# Fitting a nanobody to a Pantoea Icd-like protein

Let us begin with the surface our nanobody covered: a patch of strands and loops on the host cell division inhibitor Icd-like protein from Pantoea. It offered a cluster of hydrophobic side chains, flanked by lysines and an arginine.

Here is the target sequence, possibly one domain of the protein: MKIQYIATSTEGTLHIKSCVLRAFIHERVVRAALMAAPDARVTHTGTFVIHTRISGDPAQILAATRAARREEEE

And here is the starting nanobody: QVKLEESGGGLVQAGGSLRLSCAASGRTDSLDLMGWFRQTPGKERELVAAIELSSGPPHYADSVKGRFTISRDNAKSTVYLQMNSLKPEDTAVYYCAALDFHDYATYWGPGTQVTVSS

Predicted complex (target, then binder):
Amino acid sequence: MKIQYIATSTEGTLHIKSCVLRAFIHERVVRAALMAAPDARVTHTGTFVIHTRISGDPAQILAATRAARREEEE
Amino acid sequence: QVKLEESGGGLVQAGGSLRLSCAASGRTDSLDLMGWFRQTPGKERELVAAIELSSGPPHYADSVKGRFTISRDNAKSTVYLQMNSLKPEDTAVYYCAALDFHDYATYWGPGTQVTVSS
């Protein structure tokens, strides 16, 4: 799983990428991130790689990134 | 860059067998996962089978479990799909896919047609 945080002054984006064989863990990590960023926008793309993009307020997306990384370590 | 090329597709009667091959060339030492997808007209690609190139058990879609076997030859940078007990429902274009876990870059082959006649 790859977790990346990218931000401008006005928007943060959290990228979560997993291989297709890790869909269950990917969904758990995404859920943890979204709980920390209730106003975020979410998109899911890909077939072999599941790519979730979570974007919104930089402070919320930073909190979501920390939640995602904590959940990945479980 | 990685290039994938499928071979072994064709026409076979129901109950028959085919063996697909996917040869990877280029920067193949960075690849972590290879697999097979299939697509019928008007439907999305579906995962058929996948295998990690370092270790771990193969994974199969429920619709092919017990009939299809994925294997690898790391020295040749090649994966195989042995397809037994073929059904007309297995008719599709079969695509090889490869992935590295560093940047999650995905590579696809051009596809090979498999047609199972009744």
């Amino acid at each position: 799983m790859k977790i990346q945080y990218i931000a401008t002054s006005t928007e943060g984006t959290l990228h979560i990428k997993s291989c297709v064989l890790r869909a269950f863990i990917h969904e758990r990590v995404v859920r943890a991130a979204l709980m920390a960023a209730p106003d975020a926008r979410v998109t899911h793309t890909g077939t072999f790689v599941i790519h979730t993009r979570i974007s919104g307020d930089p402070a919320q997306i930073l909190a979501a990134t920390r939640a995602a990384r904590r959940e990945e370590e479980e | 860059q990685v290039k994938l090329e499928e071979s072994g597709g064709g026409l076979v009667q129901a109950g028959g067998s085919l063996r697909l091959s996917c040869a990877a060339s280029g920067r193949t030492d960075s690849l972590d996962l290879m697999g097979w997808f299939r697509q019928t007209p008007g439907k999305e690609r579906e995962l058929v089978a996948a295998i990690e190139l370092s270790s771990g058990p193969p994974h199969y879609a429920d619709s092919v479990k017990g009939r299809f076997t994925i294997s690898r030859d790391n020295a040749k940078s090649t994966v195989y799909l042995q397809m037994n007990s073929l059904k007309p429902e297995d008719t599709a274009v079969y695509y090889c896919a490869a992935l590295d876990f560093h940047d999650y870059a995905t590579y696809w082959g051009p596809g090979t047609q498999v047609t199972v006649s009744s």

All the structures and binding effects I describe came from computational prediction, not from laboratory measurement. Numbering runs sequentially along each chain, without an antibody scheme.

At the outset, the target's F48 lay among side chains from the binder's CDR1 and CDR3 loops and its framework. CDR2 met the target's L21 and R22, while CDR3 also reached M1, K2, K17, S18, C19 and V49. A script chose each round's substitutions, always in the binder, and applied them to the best design so far, which I will call the template.

## Round 1

We start with L to E at position 33, in CDR1, where leucine rested against the target's C19 and F48. The variant's affinity was estimated to be far lower than the template's. It could not be placed reliably on the target. Plausibly, glutamate's charge sat poorly beside those nonpolar residues in this template.

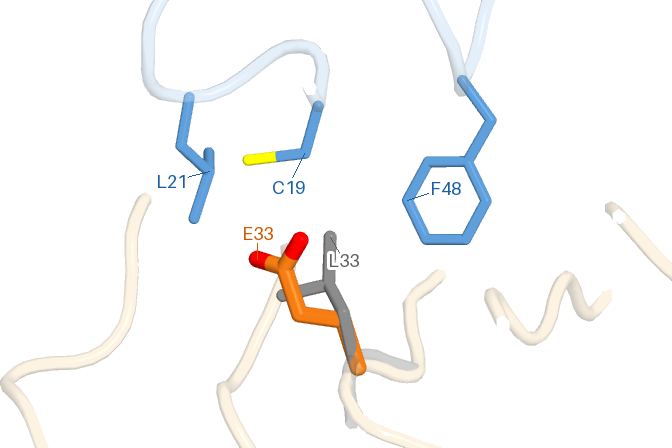
L (gray) to E (orange) at position 33, laid onto the template's pose, with target residues C19, L21 and F48 in blue. Here and below, any dashes link polar atoms that lie close in one sampled model; the text follows the consensus of the predictions, so the two can differ.

## Round 2

Next came M to F at position 34, F to H at 101, D to G at 103 and Y to L at 104. The binder's M34 grazed the target's F48, F101 met C19, and D103 brushed K2 and K17. Its Y104 lay across the target's M1, K2, K17 to C19 and V49, hydrogen-bonding to the M1 backbone.

Binding was evaluated for the set, which was predicted to hurt it badly. No dependable binding geometry emerged. I suspect the loss of tyrosine's broad ring, though any of these substitutions could have contributed.

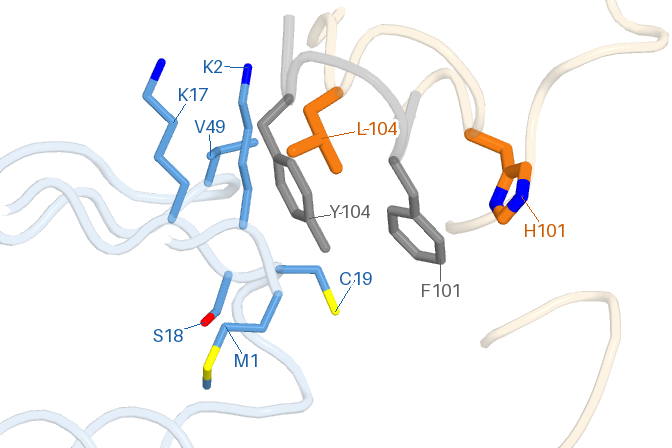
Y to L at position 104 and F to H at 101, with target residues including M1, K17 and C19.

## Round 3

This round combined D to N at position 32, S to D at 55, P to G at 57 and D to Y at 103. Only D103 had reached the target, lightly, at K2 and K17. With these substitutions, the modelled binder held the target far less firmly. Its placement became uncertain, which such sparse original contacts did not explain.

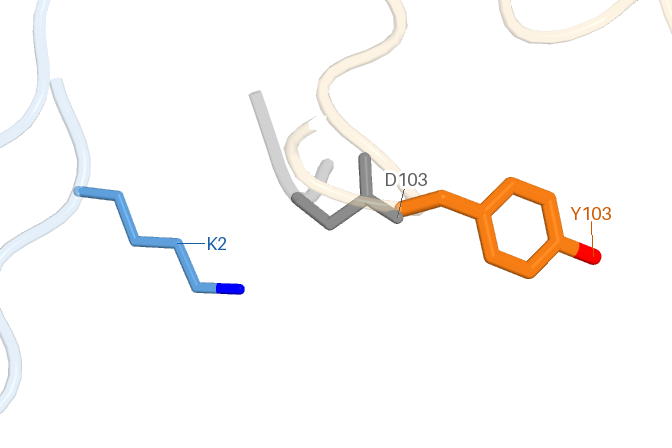
D to Y at position 103, laid onto the template's pose, with the target's K2.

## Round 4

Now take T to I at position 28, L to D at 31, P to T at 57 and P to A at 58. None of the original residues consistently touched the target. The predicted effect on binding was negative. The replacements also stayed clear, but the binder's Y104 lost the target's C19. Removing rigid prolines may have loosened CDR2.

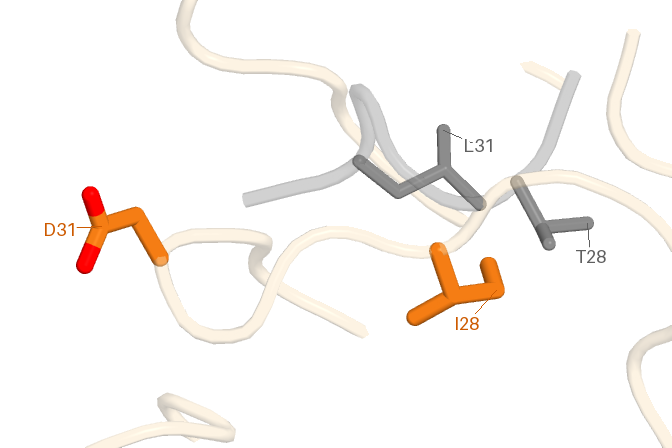
T to I at position 28 and L to D at 31, with no target residue close enough to draw.

## Round 5

Here Y to K at position 104 came alone, replacing the ring that bonded to the target's M1 and covered K2, K17 and their neighbors. Affinity was estimated to fall far below the template's. No trustworthy arrangement was found. Lysine probably cost twice, removing an aromatic surface and bringing positive charge toward the target's lysines.

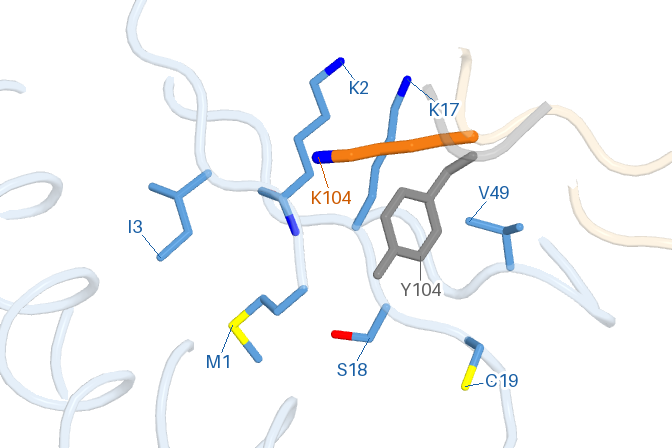
Y to K at position 104, laid onto the template's pose, with target residues including M1, K2 and K17.

## Round 6

The substitutions were L to Q at position 33, E to Y at 52, H to S at 59 and T to E at 106. On the target, leucine had touched C19 and F48, glutamate had formed a salt bridge with R22, histidine had met L21, and threonine F48. When binding was computed, the combination hurt it.

The binder's Q33 lost F48, Y52 only skimmed R22, and S59 retained L21. Its E106 gained hydrogen bonds to the target's backbone at F48 and V49. The lost salt bridge and thinner packing, also around the target's C19 and V20, may have outweighed that gain.

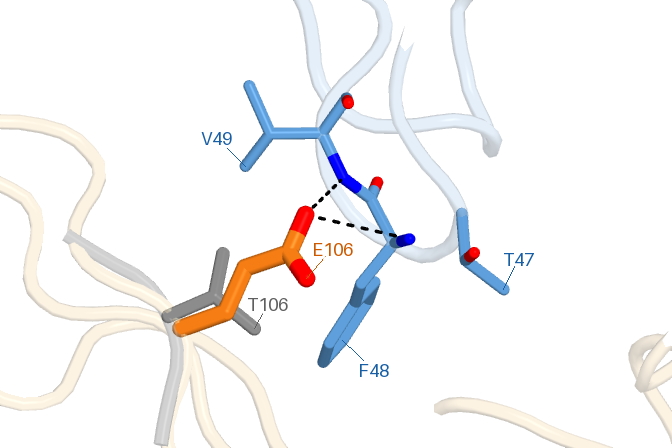
T to E at position 106, with the target's T47, F48 and V49.

## Round 7

Still on the starting design, we come to A to E at position 105, a CDR3 site without a lasting target contact. With glutamate, the binder was predicted to hold the target more firmly, and it became the template. E105 had no regular partner either, so contacts did not explain the gain. Longer-range attraction to the target's lysines was one possibility.

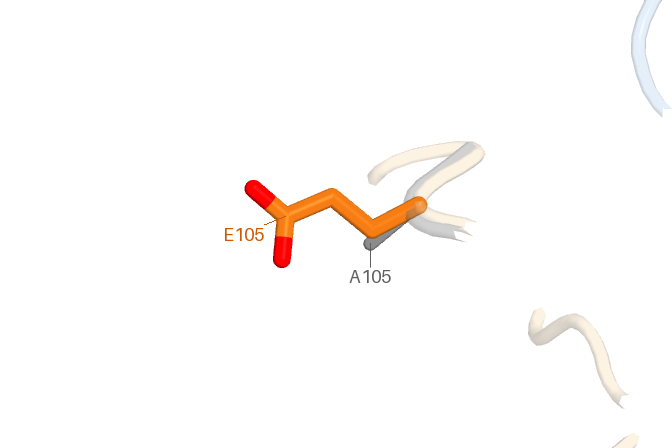
A to E at position 105, with no target residue near enough to show.

## Round 8

T to E at position 106 returned on its own, replacing a threonine that leaned on the target's F48. The computed effect on binding was positive, and the substitution was kept.

E106 still touched F48 and added hydrogen bonds to the target's backbone at F48 and V49. Its longer side chain presumably brought a carboxylate within reach of backbone NH groups. Elsewhere, the binder's D103 paired with the target's K2 and W108 met T47, although some packing against V20 and C19 disappeared.

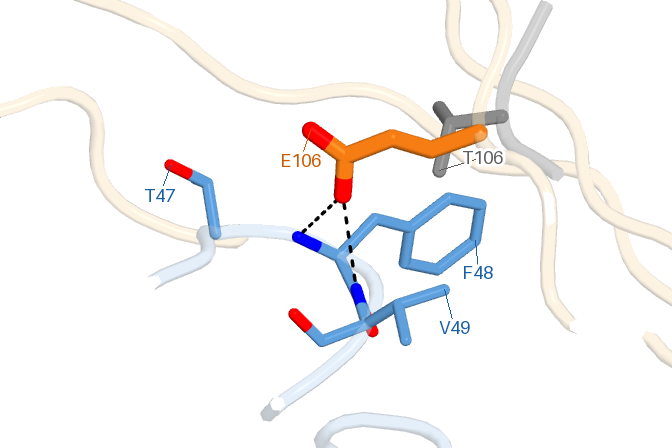
T to E at position 106, beside target residues T47, F48 and V49.

## Round 9

Consider L to I at position 99, where leucine nestled against the target's C19, F48 and V49. The variant's affinity was estimated to be higher than the template's, so isoleucine was carried forward. Its partners were unchanged, leaving the reason open. Perhaps branching nearer the backbone gave the same hydrophobic volume a better fit.

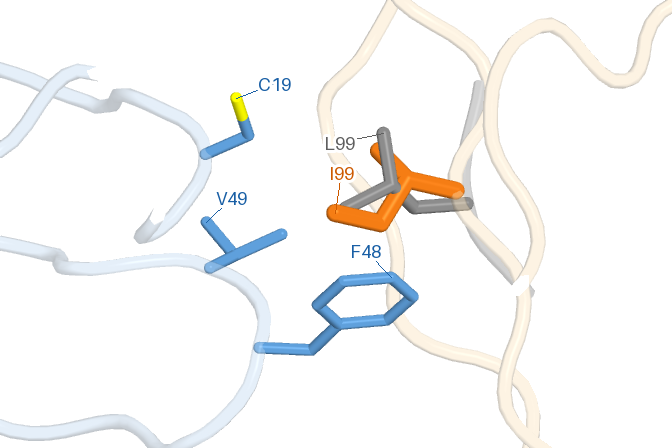
L to I at position 99, with the target's C19, F48 and V49.

## Round 10

This round brought G to S at position 35, E to S at 52, A to N at 97 and Y to W at 104. On the target, glycine had grazed F48, alanine had pressed against it, glutamate had paired with R22, and tyrosine had covered the M1 and K17 region.

Binding was evaluated, and the group hurt it severely in the prediction. The complex was too uncertain for contacts to be read. Polar side chains beside F48 were a plausible cause, but were not tested separately.

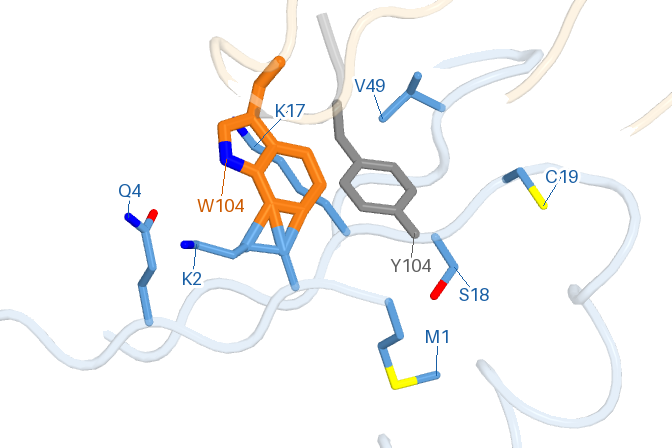
Y to W at position 104, with target residues including M1, K2 and K17.

## Round 11

Then came L to V at position 33, M to Y at 34, I to L at 99 and E to L at 106. All the outgoing residues touched the target's F48, M34 only faintly, and E106 now hydrogen-bonded to the target's backbone from T47 to V49. With this set, the modelled binder held on far less firmly.

L106 still lay against F48 and V49, but its hydrocarbon side chain could not make those bonds, and the binder's L99 and A97 lost F48. Giving up two earlier gains probably mattered, despite a new salt bridge from E105 to the target's K17.

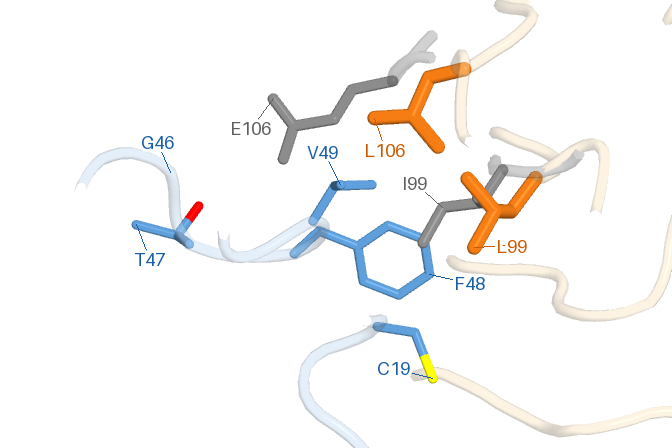
E to L at position 106 and I to L at 99, with target residues including T47, F48 and V49.

## Round 12

What about L to D at position 33, where leucine now touched the target's C19, L21 and F48? The predicted effect was roughly neutral, and the template stayed.

D33 retained C19 and F48 and formed a salt bridge with the target's R22, while the binder's D103 and E105 bonded to K17. These gains may have offset lost packing. Recall glutamate in round 1: both side-chain length and template differed, so we cannot say which made the charge tolerable here.

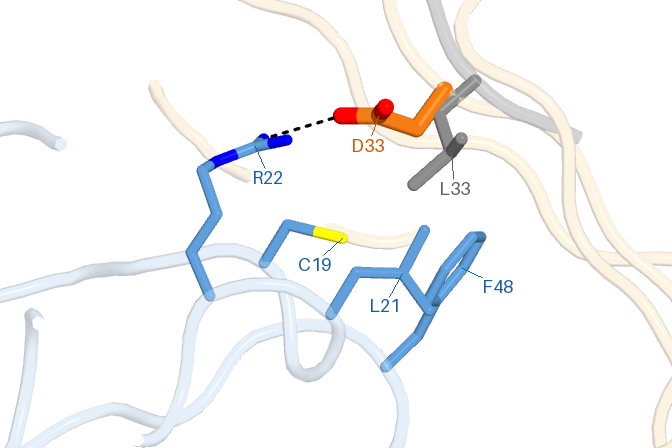
L to D at position 33, with the target's C19, L21, R22 and F48.

## Round 13

Next were L to D at position 31, L to M at 33, G to A at 35 and Y to W at 104. The binder's L31 sat outside the interface, L33 touched the target's C19, L21 and F48, G35 brushed F48, and Y104 bonded to M1 amid broad packing. Affinity was estimated to exceed the template's, and all four were adopted.

D31 remained clear, M33 kept leucine's partners, and A35 settled against F48. W104 covered the target's M1, K2, K17 and S18, trading the M1 hydrogen bond for a backbone one with K17. The binder's E105 also paired with K17, while its E52 lost the bridge to R22. A closer fit around F48 and K17 seemed likely, though no single substitution could take the credit.

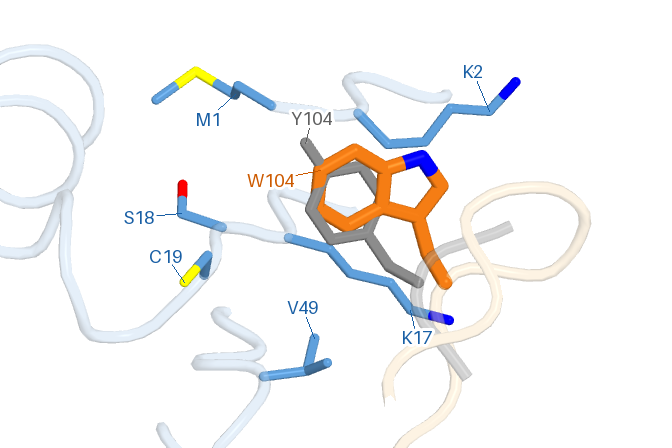
Y to W at position 104, with target residues including M1, K2, K17 and S18.

## Round 14

We turn to A to H at position 35, A to S at 50, D to E at 103 and W to Y at 104. The binder's A35 rested on the target's F48, A50 and D103 skimmed L21 and K17 respectively, and W104 covered M1, K2, K17 and S18. Binding was computed for the group, which hurt it greatly.

The binder shifted: H35 and S50 were out of steady contact, M33 lost its partners, and E103 only grazed K2, although Y104 regained the M1 bond. Histidine may have been too bulky beside F48.

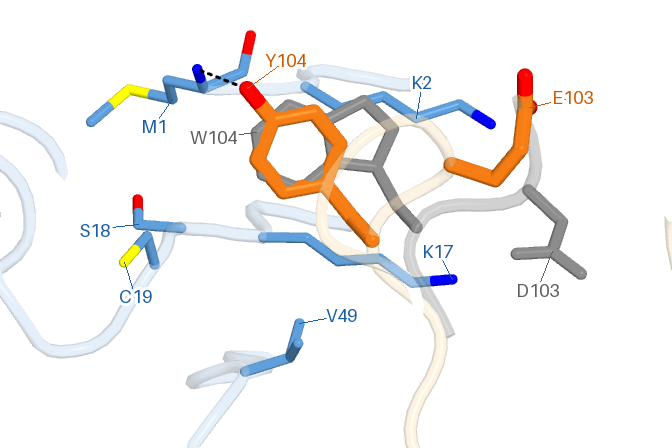
W to Y at position 104 and D to E at 103, with target residues including M1, K2 and K17.

## Round 15

A to V at position 35 replaced the methyl group lying against the target's F48. With valine, the binder was predicted to hold the target far less firmly. V35 still touched F48, but the binder's I99 lost C19, and E106 lost its T47 hydrogen bond and V49 packing. The extra bulk probably disturbed neighboring contacts, and a restored bridge from E52 to the target's R22 did not compensate.

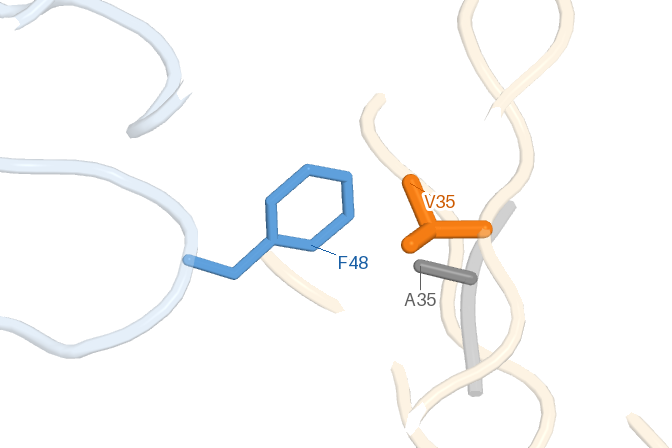
A to V at position 35, with the target's F48.

## Round 16

I to V at position 99 shortened a side chain that touched the target's C19, F48 and V49. The computed effect on binding was negative, so isoleucine stayed. V99 kept F48 and V49 but lost C19, suggesting that isoleucine's extra carbon supplied useful reach.

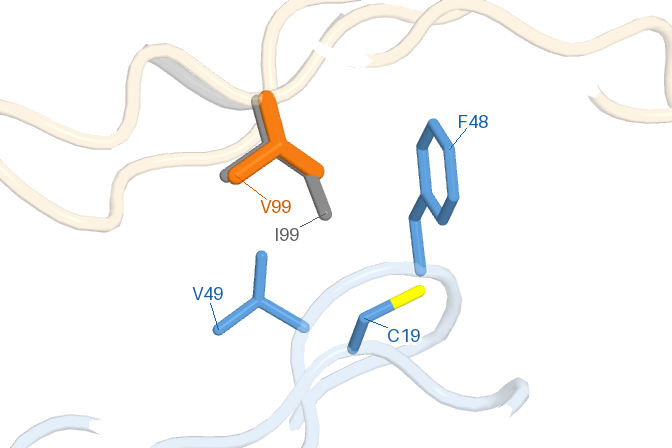
I to V at position 99, with the target's C19, F48 and V49.

## What the predictions favored

The best design came from round 13 and was predicted to bind far better than the start, with a confidently modelled interface. It carried the new residues D31, M33, A35, I99, W104, E105 and E106.

Here is its sequence: QVKLEESGGGLVQAGGSLRLSCAASGRTDSDDMMAWFRQTPGKERELVAAIELSSGPPHYADSVKGRFTISRDNAKSTVYLQMNSLKPEDTAVYYCAAIDFHDWEEYWGPGTQVTVSS

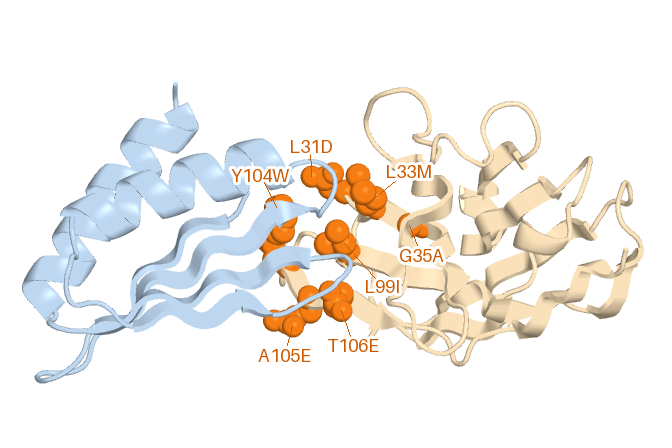
The final complex, with the target pale blue, the binder pale orange and side chains that differ from the start as orange spheres.

So what did this target want? The predictions favored a hydrophobic enclosure for its F48, built from the binder's M33, A35, F37, A97 and I99, with L47 and H59 covering the target's L21. Position 35 suited a small side chain, and position 99 suited isoleucine over leucine or valine. Position 33 did well with leucine or methionine, though aspartate was tolerated when it reached R22.

Around that core, they favored glutamate at 106 to bond with the target's T47 to V49 backbone, a large aromatic residue at 104, and glutamate at 105 near the target's K17. What they argued against was crowding position 35, shortening 99, putting lysine at 104 and, less certainly, surrendering the hydrogen bonds at 106.